The target was a polyketide cyclase/dehydrase from Bacillaceae.

Target sequence: MKFCFELLVNTSPEKVWKLYADVNRWYQWDSKLKKITLEGNFSIGSTGTIEVESQPLVPYEIVNVQENKSFCTKTTIPSFGEIYFNHEITKVYEKCTIKHTVELKDGKANEHSINLLKNLFSDVPKAVLSIKELVEN

Starting nanobody, numbered sequentially along the chain: QVQLVESGGGLVQPGGSLRLSCAASGFRLLFYDMYWVRQAPGKGPEWLSHMDALTGSTKYTDSVKGRFTISRDNAKNTLYLQMNSLKPDDTAVYYCVAVPIFNPDVKYWGQGTQVTVSS

Predicted structure:
Amino acid sequence: MKFCFELLVNTSPEKVWKLYADVNRWYQWDSKLKKITLEGNFSIGSTGTIEVESQPLVPYEIVNVQENKSFCTKTTIPSFGEIYFNHEITKVYEKCTIKHTVELKDGKANEHSINLLKNLFSDVPKAVLSIKELVEN
Amino acid sequence: QVQLVESGGGLVQPGGSLRLSCAASGFRLLFYDMYWVRQAPGKGPEWLSHMDALTGSTKYTDSVKGRFTISRDNAKNTLYLQMNSLKPDDTAVYYCVAVPIFNPDVKYWGQGTQVTVSS
Repeated sequence: MKFCFELLVNTSPEKVWKLYADVNRWYQWDSKLKKITLEGNFSIGSTGTIEVESQPLVPYEIVNVQENKSFCTKTTIPSFGEIYFNHEITKVYEKCTIKHTVELKDGKANEHSINLLKNLFSDVPKAVLSIKELVEN
Repeated sequence: QVQLVESGGGLVQPGGSLRLSCAASGFRLLFYDMYWVRQAPGKGPEWLSHMDALTGSTKYTDSVKGRFTISRDNAKNTLYLQMNSLKPDDTAVYYCVAVPIFNPDVKYWGQGTQVTVSS
């Protein structure tokens, strides 16, 4: 199961990518972010931790990186499933769309796991809007 | 910061009932497997009850099954233990424990609340 939010942005993919590829810039568009670390480069297999307001510290792994196009991180819930945080930039003429997706894979859908995913997704639309505002100004 | 504060303990006669509360702050219960643990004088800790964050399923040890009920209220960010048919052997300090679903090696403990069952 998944939730996504997509927005058209009057910018180039490269401007958006600069906000993704440096995790220290995530503070500029993710208002709930308290702390983030990444060990090594912004590349597949690199790991780190992220802490968001009212959530536990979460270990993550980068599982996809396509420069100026997409990246995805994965977080494991031991004995339950995996949560994917996908970020896509699609060029549309002189503009682009930005799509953020939160997906639970291999976990059973029930009222509790749906509520978990809704909570993880709750700030995504605001984050996407903040990216738009940063890159259009 | 994760904080857990237990309350509702006290002195009760055998056969009586108590309801313990565990108020959580700095985090949302929906991200945590929750436990009740008690420690009687001179004994090791006994893990009484568990509530799974993602299934809502509950488990109990044999010594309390049928007498104790774990529940939670996500809106109030509070865990409960309803204790019925209390026995003198239930005398202990009762703790709630929170375990993050993303990192089950980490455990957060409350300060504990004393329950004393005696005539």

All structures and effects described here were computed, and none was measured experimentally.

The first mutant changed T to V at position 55, in the nanobody's CDR2, and was predicted to leave binding about the same. T55 had only grazed target N110 and H112, whereas valine rested against target F80. The new hydrophobic contact brought no clear advantage, and the starting design remained the reference.

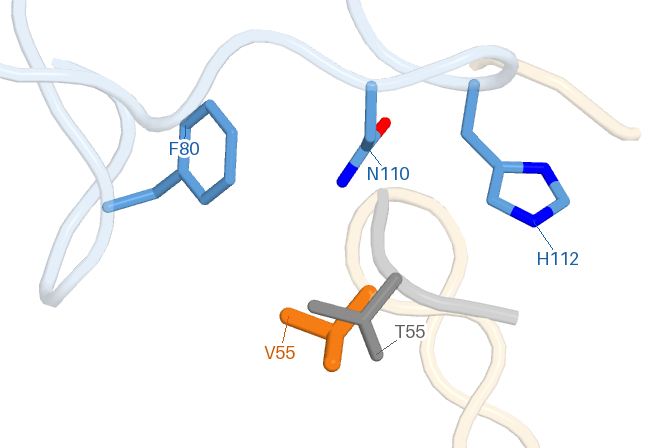
T to V at position 55 beside target F80, N110 and H112, with the old side chain gray, the new one orange and the target blue. Here and below, any dashes link polar atoms that lie close in one sampled model; some don't hold up in repeat predictions, and the text doesn't count them.

Combining L to F at position 29 and F to W at position 31 in CDR1 with V to I at position 99 in CDR3 was predicted to diminish binding sharply. No reliable pose emerged. Only F31 had made steady contacts, with target Q55, P56, L116, N119 and L120. Tryptophan may have been too bulky there, although the other mutations could have distorted the loops.

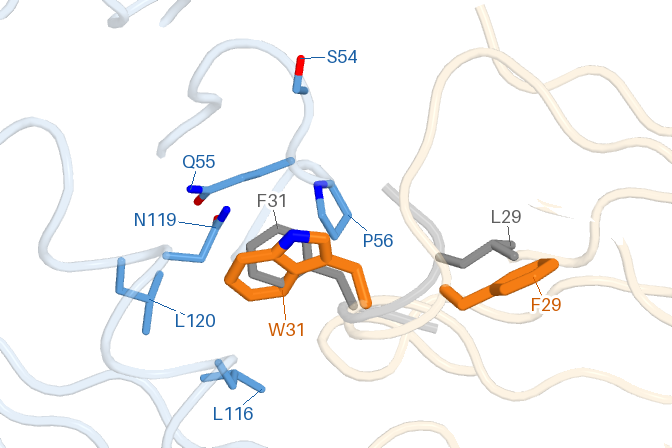
F to W at position 31 and L to F at position 29, with target Q55, P56, L116, N119 and L120.

In CDR2, A to R at position 53, L to T at position 54 and T to Y at position 55 together were predicted to diminish binding greatly, leaving the pose uncertain. The nanobody's L54 had packed against target I77, F80 and L116, while its neighbors merely brushed the target. Losing that leucine was a plausible cause, but so was crowding by the larger neighbors.

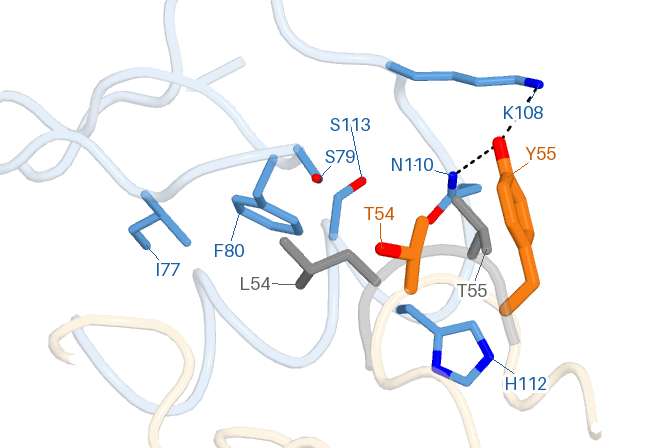
L to T at position 54 and T to Y at position 55, with target I77, F80, N110 and H112.

Changing L to S at position 30 in CDR1 was predicted to diminish binding severely, and the complex could not be modelled confidently. L30 had lain against L116 and N119 on a target helix, a surface that small, polar serine probably could not cover.

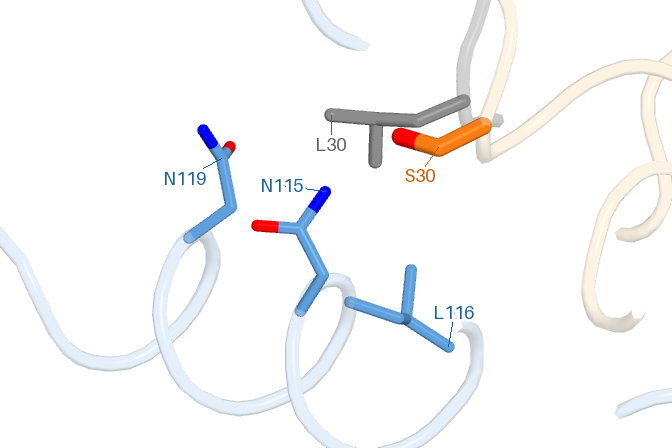
L to S at position 30, overlaid on the earlier pose, with target N115, L116 and N119.

The CDR3 mutation N to T at position 103 was predicted to boost binding. Asparagine had made no steady contact, but threonine packed against target P59, its methyl group plausibly suiting the nonpolar proline ring. This mutant became the reference.

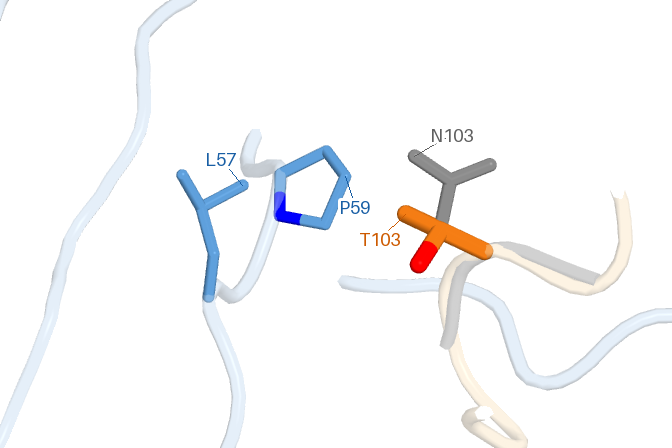
N to T at position 103, with target L57 and P59.

For L to I at position 54, the prediction was greatly diminished binding. Isoleucine still reached target I77 and F80, but lost the contact with L116 and the backbone hydrogen bond to N110. The hydrogen bond from nanobody framework residue R72 to target H112 also disappeared. Since the two side chains are similarly hydrophobic, shape apparently mattered: isoleucine branches closer to the backbone.

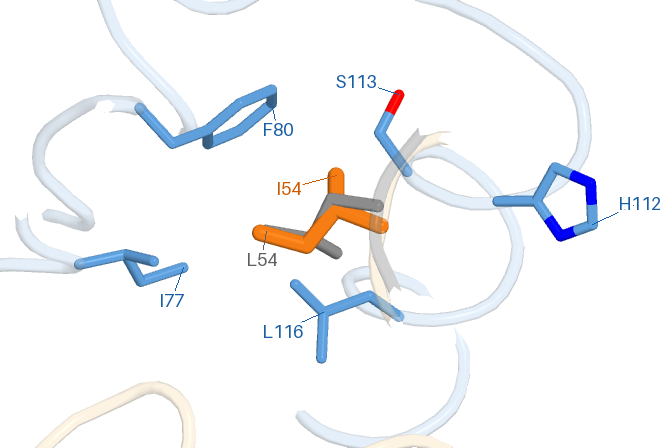
L to I at position 54, with target I77, F80, H112 and L116.

Replacing G with I at position 26 in CDR1 was predicted to boost binding, and this mutant became the reference. Both residues only skimmed target S54, so direct contacts did not explain the gain. Isoleucine may have restrained the loop, since glycine allows much more backbone freedom.

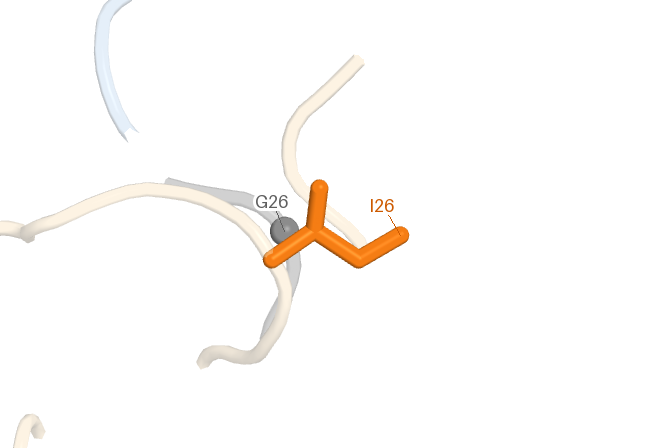
G to I at position 26, with no target residue near enough to be drawn.

Three CDR2 mutations, D to P at position 52, T to S at position 55 and S to D at position 57, were jointly predicted to boost binding. Positions 52 and 57 had no steady target contact before or after, and position 55 still grazed target N110 and H112. Proline might have stiffened the loop, but no single mutation could be credited. All three were carried into the reference.

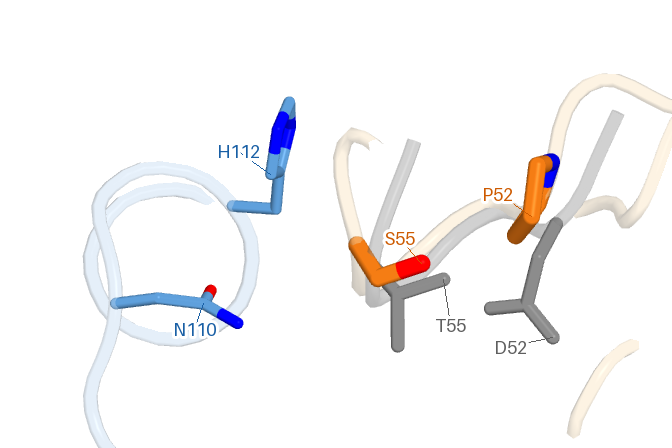
T to S at position 55 and D to P at position 52, with target N110 and H112.

With F to D at position 102 in CDR3, binding was predicted to diminish drastically, and no dependable pose was found. The aromatic ring had packed against target P56, V58, T75 and I77. Aspartate likely removed that packing while bringing a charge to a mostly nonpolar patch.

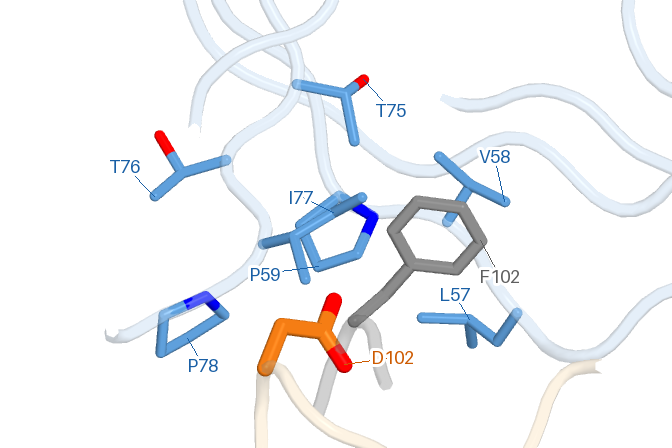
F to D at position 102, overlaid on the earlier pose, with target V58, T75 and I77.

The next mutant joined I to G at position 26, R to K at position 28 and L to G at position 54, and its predicted binding was much diminished. G54 gave up leucine's packing and hydrogen bond, merely brushing target H112. In CDR1, position 26 lost its faint contact, and F27 came away from target S54, Q55 and P56. K28 traded a backbone hydrogen bond with target S54 for packing there and a hydrogen bond to N119, apparently too little to compensate.

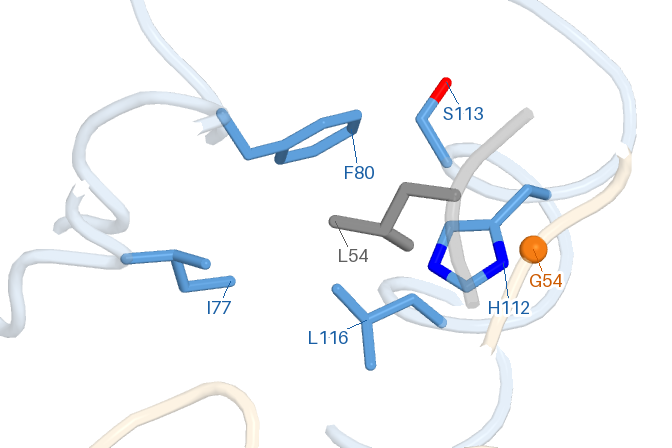
L to G at position 54, with target I77, F80, H112 and L116.

Exchanging V for L at position 106 in CDR3 made little difference to predicted binding. Neither residue touched the target steadily, and the reference kept valine.

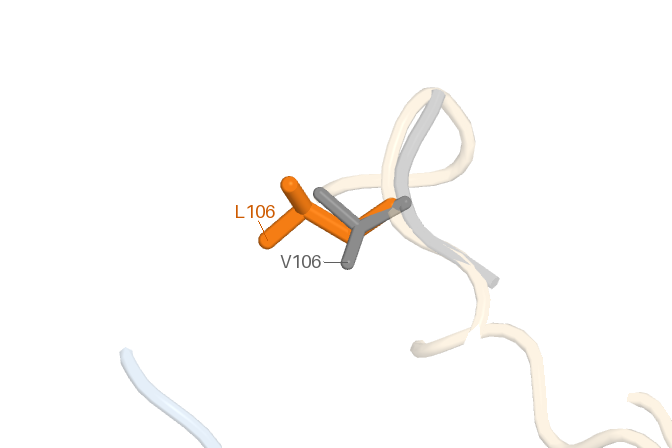
V to L at position 106, with no target residue within drawing range.

R to G at position 28 was predicted to diminish binding substantially. The backbone hydrogen bond to target S54 vanished, and the nanobody's F27 lost contact with target Q55 and P56. Glycine can form the same backbone bond, so its flexibility, or the missing side chain, probably unsettled this stretch of CDR1.

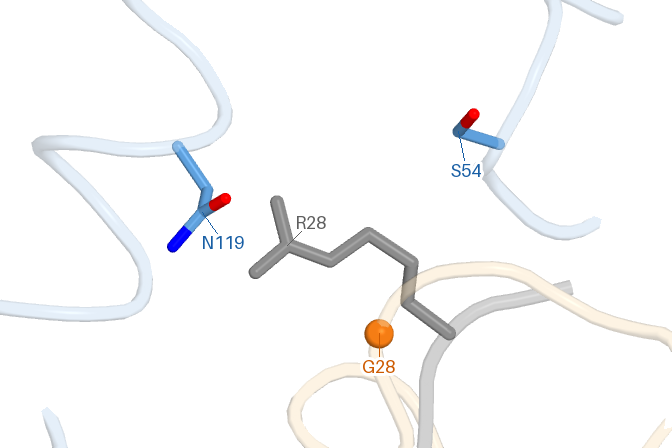
R to G at position 28, with target S54 and N119.

Reverting S to T at position 55 left predicted binding essentially unchanged, and serine stayed. Threonine added only a faint touch on target F80 to those on N110 and H112. This suggested that the earlier CDR2 gain owed more to position 52, position 57 or both.

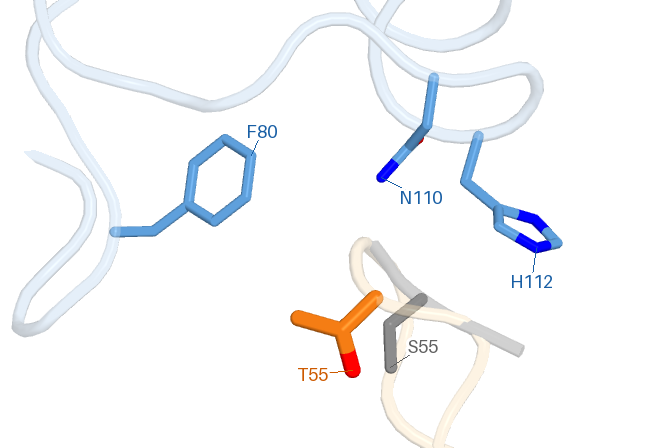
S to T at position 55, with target F80, N110 and H112.

Mutating I to Q at position 101 in CDR3 was predicted to diminish binding steeply, with no trustworthy pose. I101 had contacted target I77 and L116, hydrophobic side chains that likely offered glutamine's amide no hydrogen-bonding partner.

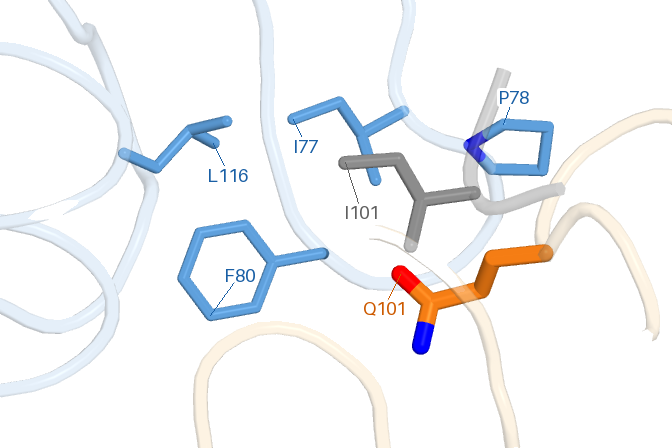
I to Q at position 101, overlaid on the earlier pose, with target I77, F80 and L116.

G to S at position 56 in CDR2 was predicted to be roughly neutral for binding. Serine formed a hydrogen bond to target H112, which glycine had only grazed. Such a bond may gain little when it replaces bonds to water, and the reference kept glycine.

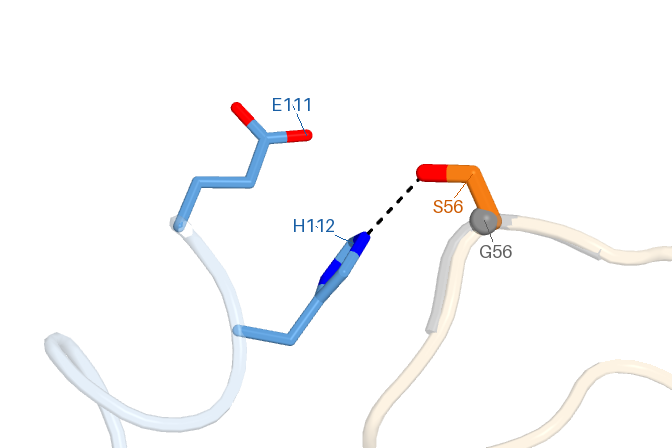
G to S at position 56, with target E111 and H112.

Together, I to G at position 26, A to V at position 53 and S to T at position 55 were predicted to diminish binding. The mutated positions kept their faint contacts, and the nanobody's L54 gained one with target S113, but F27 again lost target S54, Q55 and P56. Both mutants restoring G26 shared that loss, suggesting that I26 helped position F27, although V53 may also have contributed here.

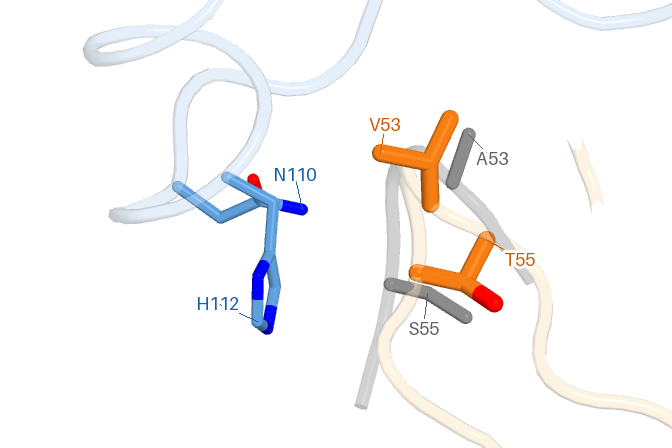
S to T at position 55 and A to V at position 53, with target N110 and H112.

The best design overall carried I26, P52, S55, D57 and T103. It had a confidently modelled interface and was predicted to bind far better than the starting nanobody.

Final sequence: QVQLVESGGGLVQPGGSLRLSCAASIFRLLFYDMYWVRQAPGKGPEWLSHMPALSGDTKYTDSVKGRFTISRDNAKNTLYLQMNSLKPDDTAVYYCVAVPIFTPDVKYWGQGTQVTVSS

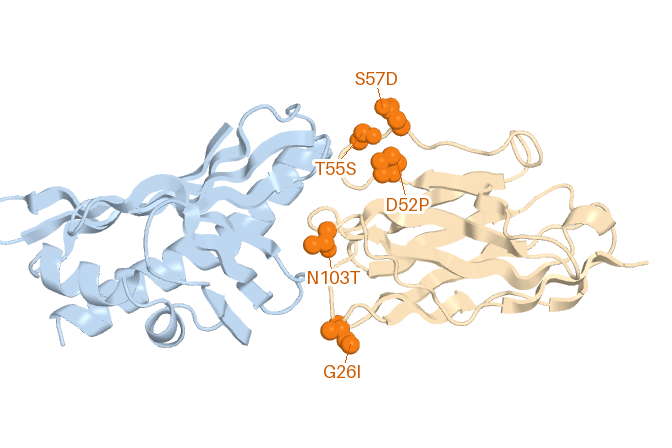
The final complex, with the target pale blue, the nanobody pale orange and side chains differing from the start as orange spheres.

For this target, the predictions favored well-fitted hydrophobic side chains from all three nanobody loops. CDR1 supplied L30 and F31 against the target helix around L116 and N119, while F27, F31 and Y32 covered target P56 and R28 bonded to the backbone of target S54. In CDR2, position 54 preferred leucine, even over isoleucine, against target I77, F80 and L116. CDR3 needed nonpolar residues such as I101 against target I77 and L116, and F102 against target P56, V58, T75 and I77. The nanobody's P100, T103 and P104 extended that packing to target P56, P59 and P78, respectively.

The predictions also favored I26, and P52 with D57, which may have shaped the loops with little or no target contact. Conservative mutations at nanobody positions 55, 56 and 106 offered no clear gain. The choices to avoid were polar or charged replacements at positions 30, 101 and 102, glycine at 26 or 28, and the loss of leucine at 54.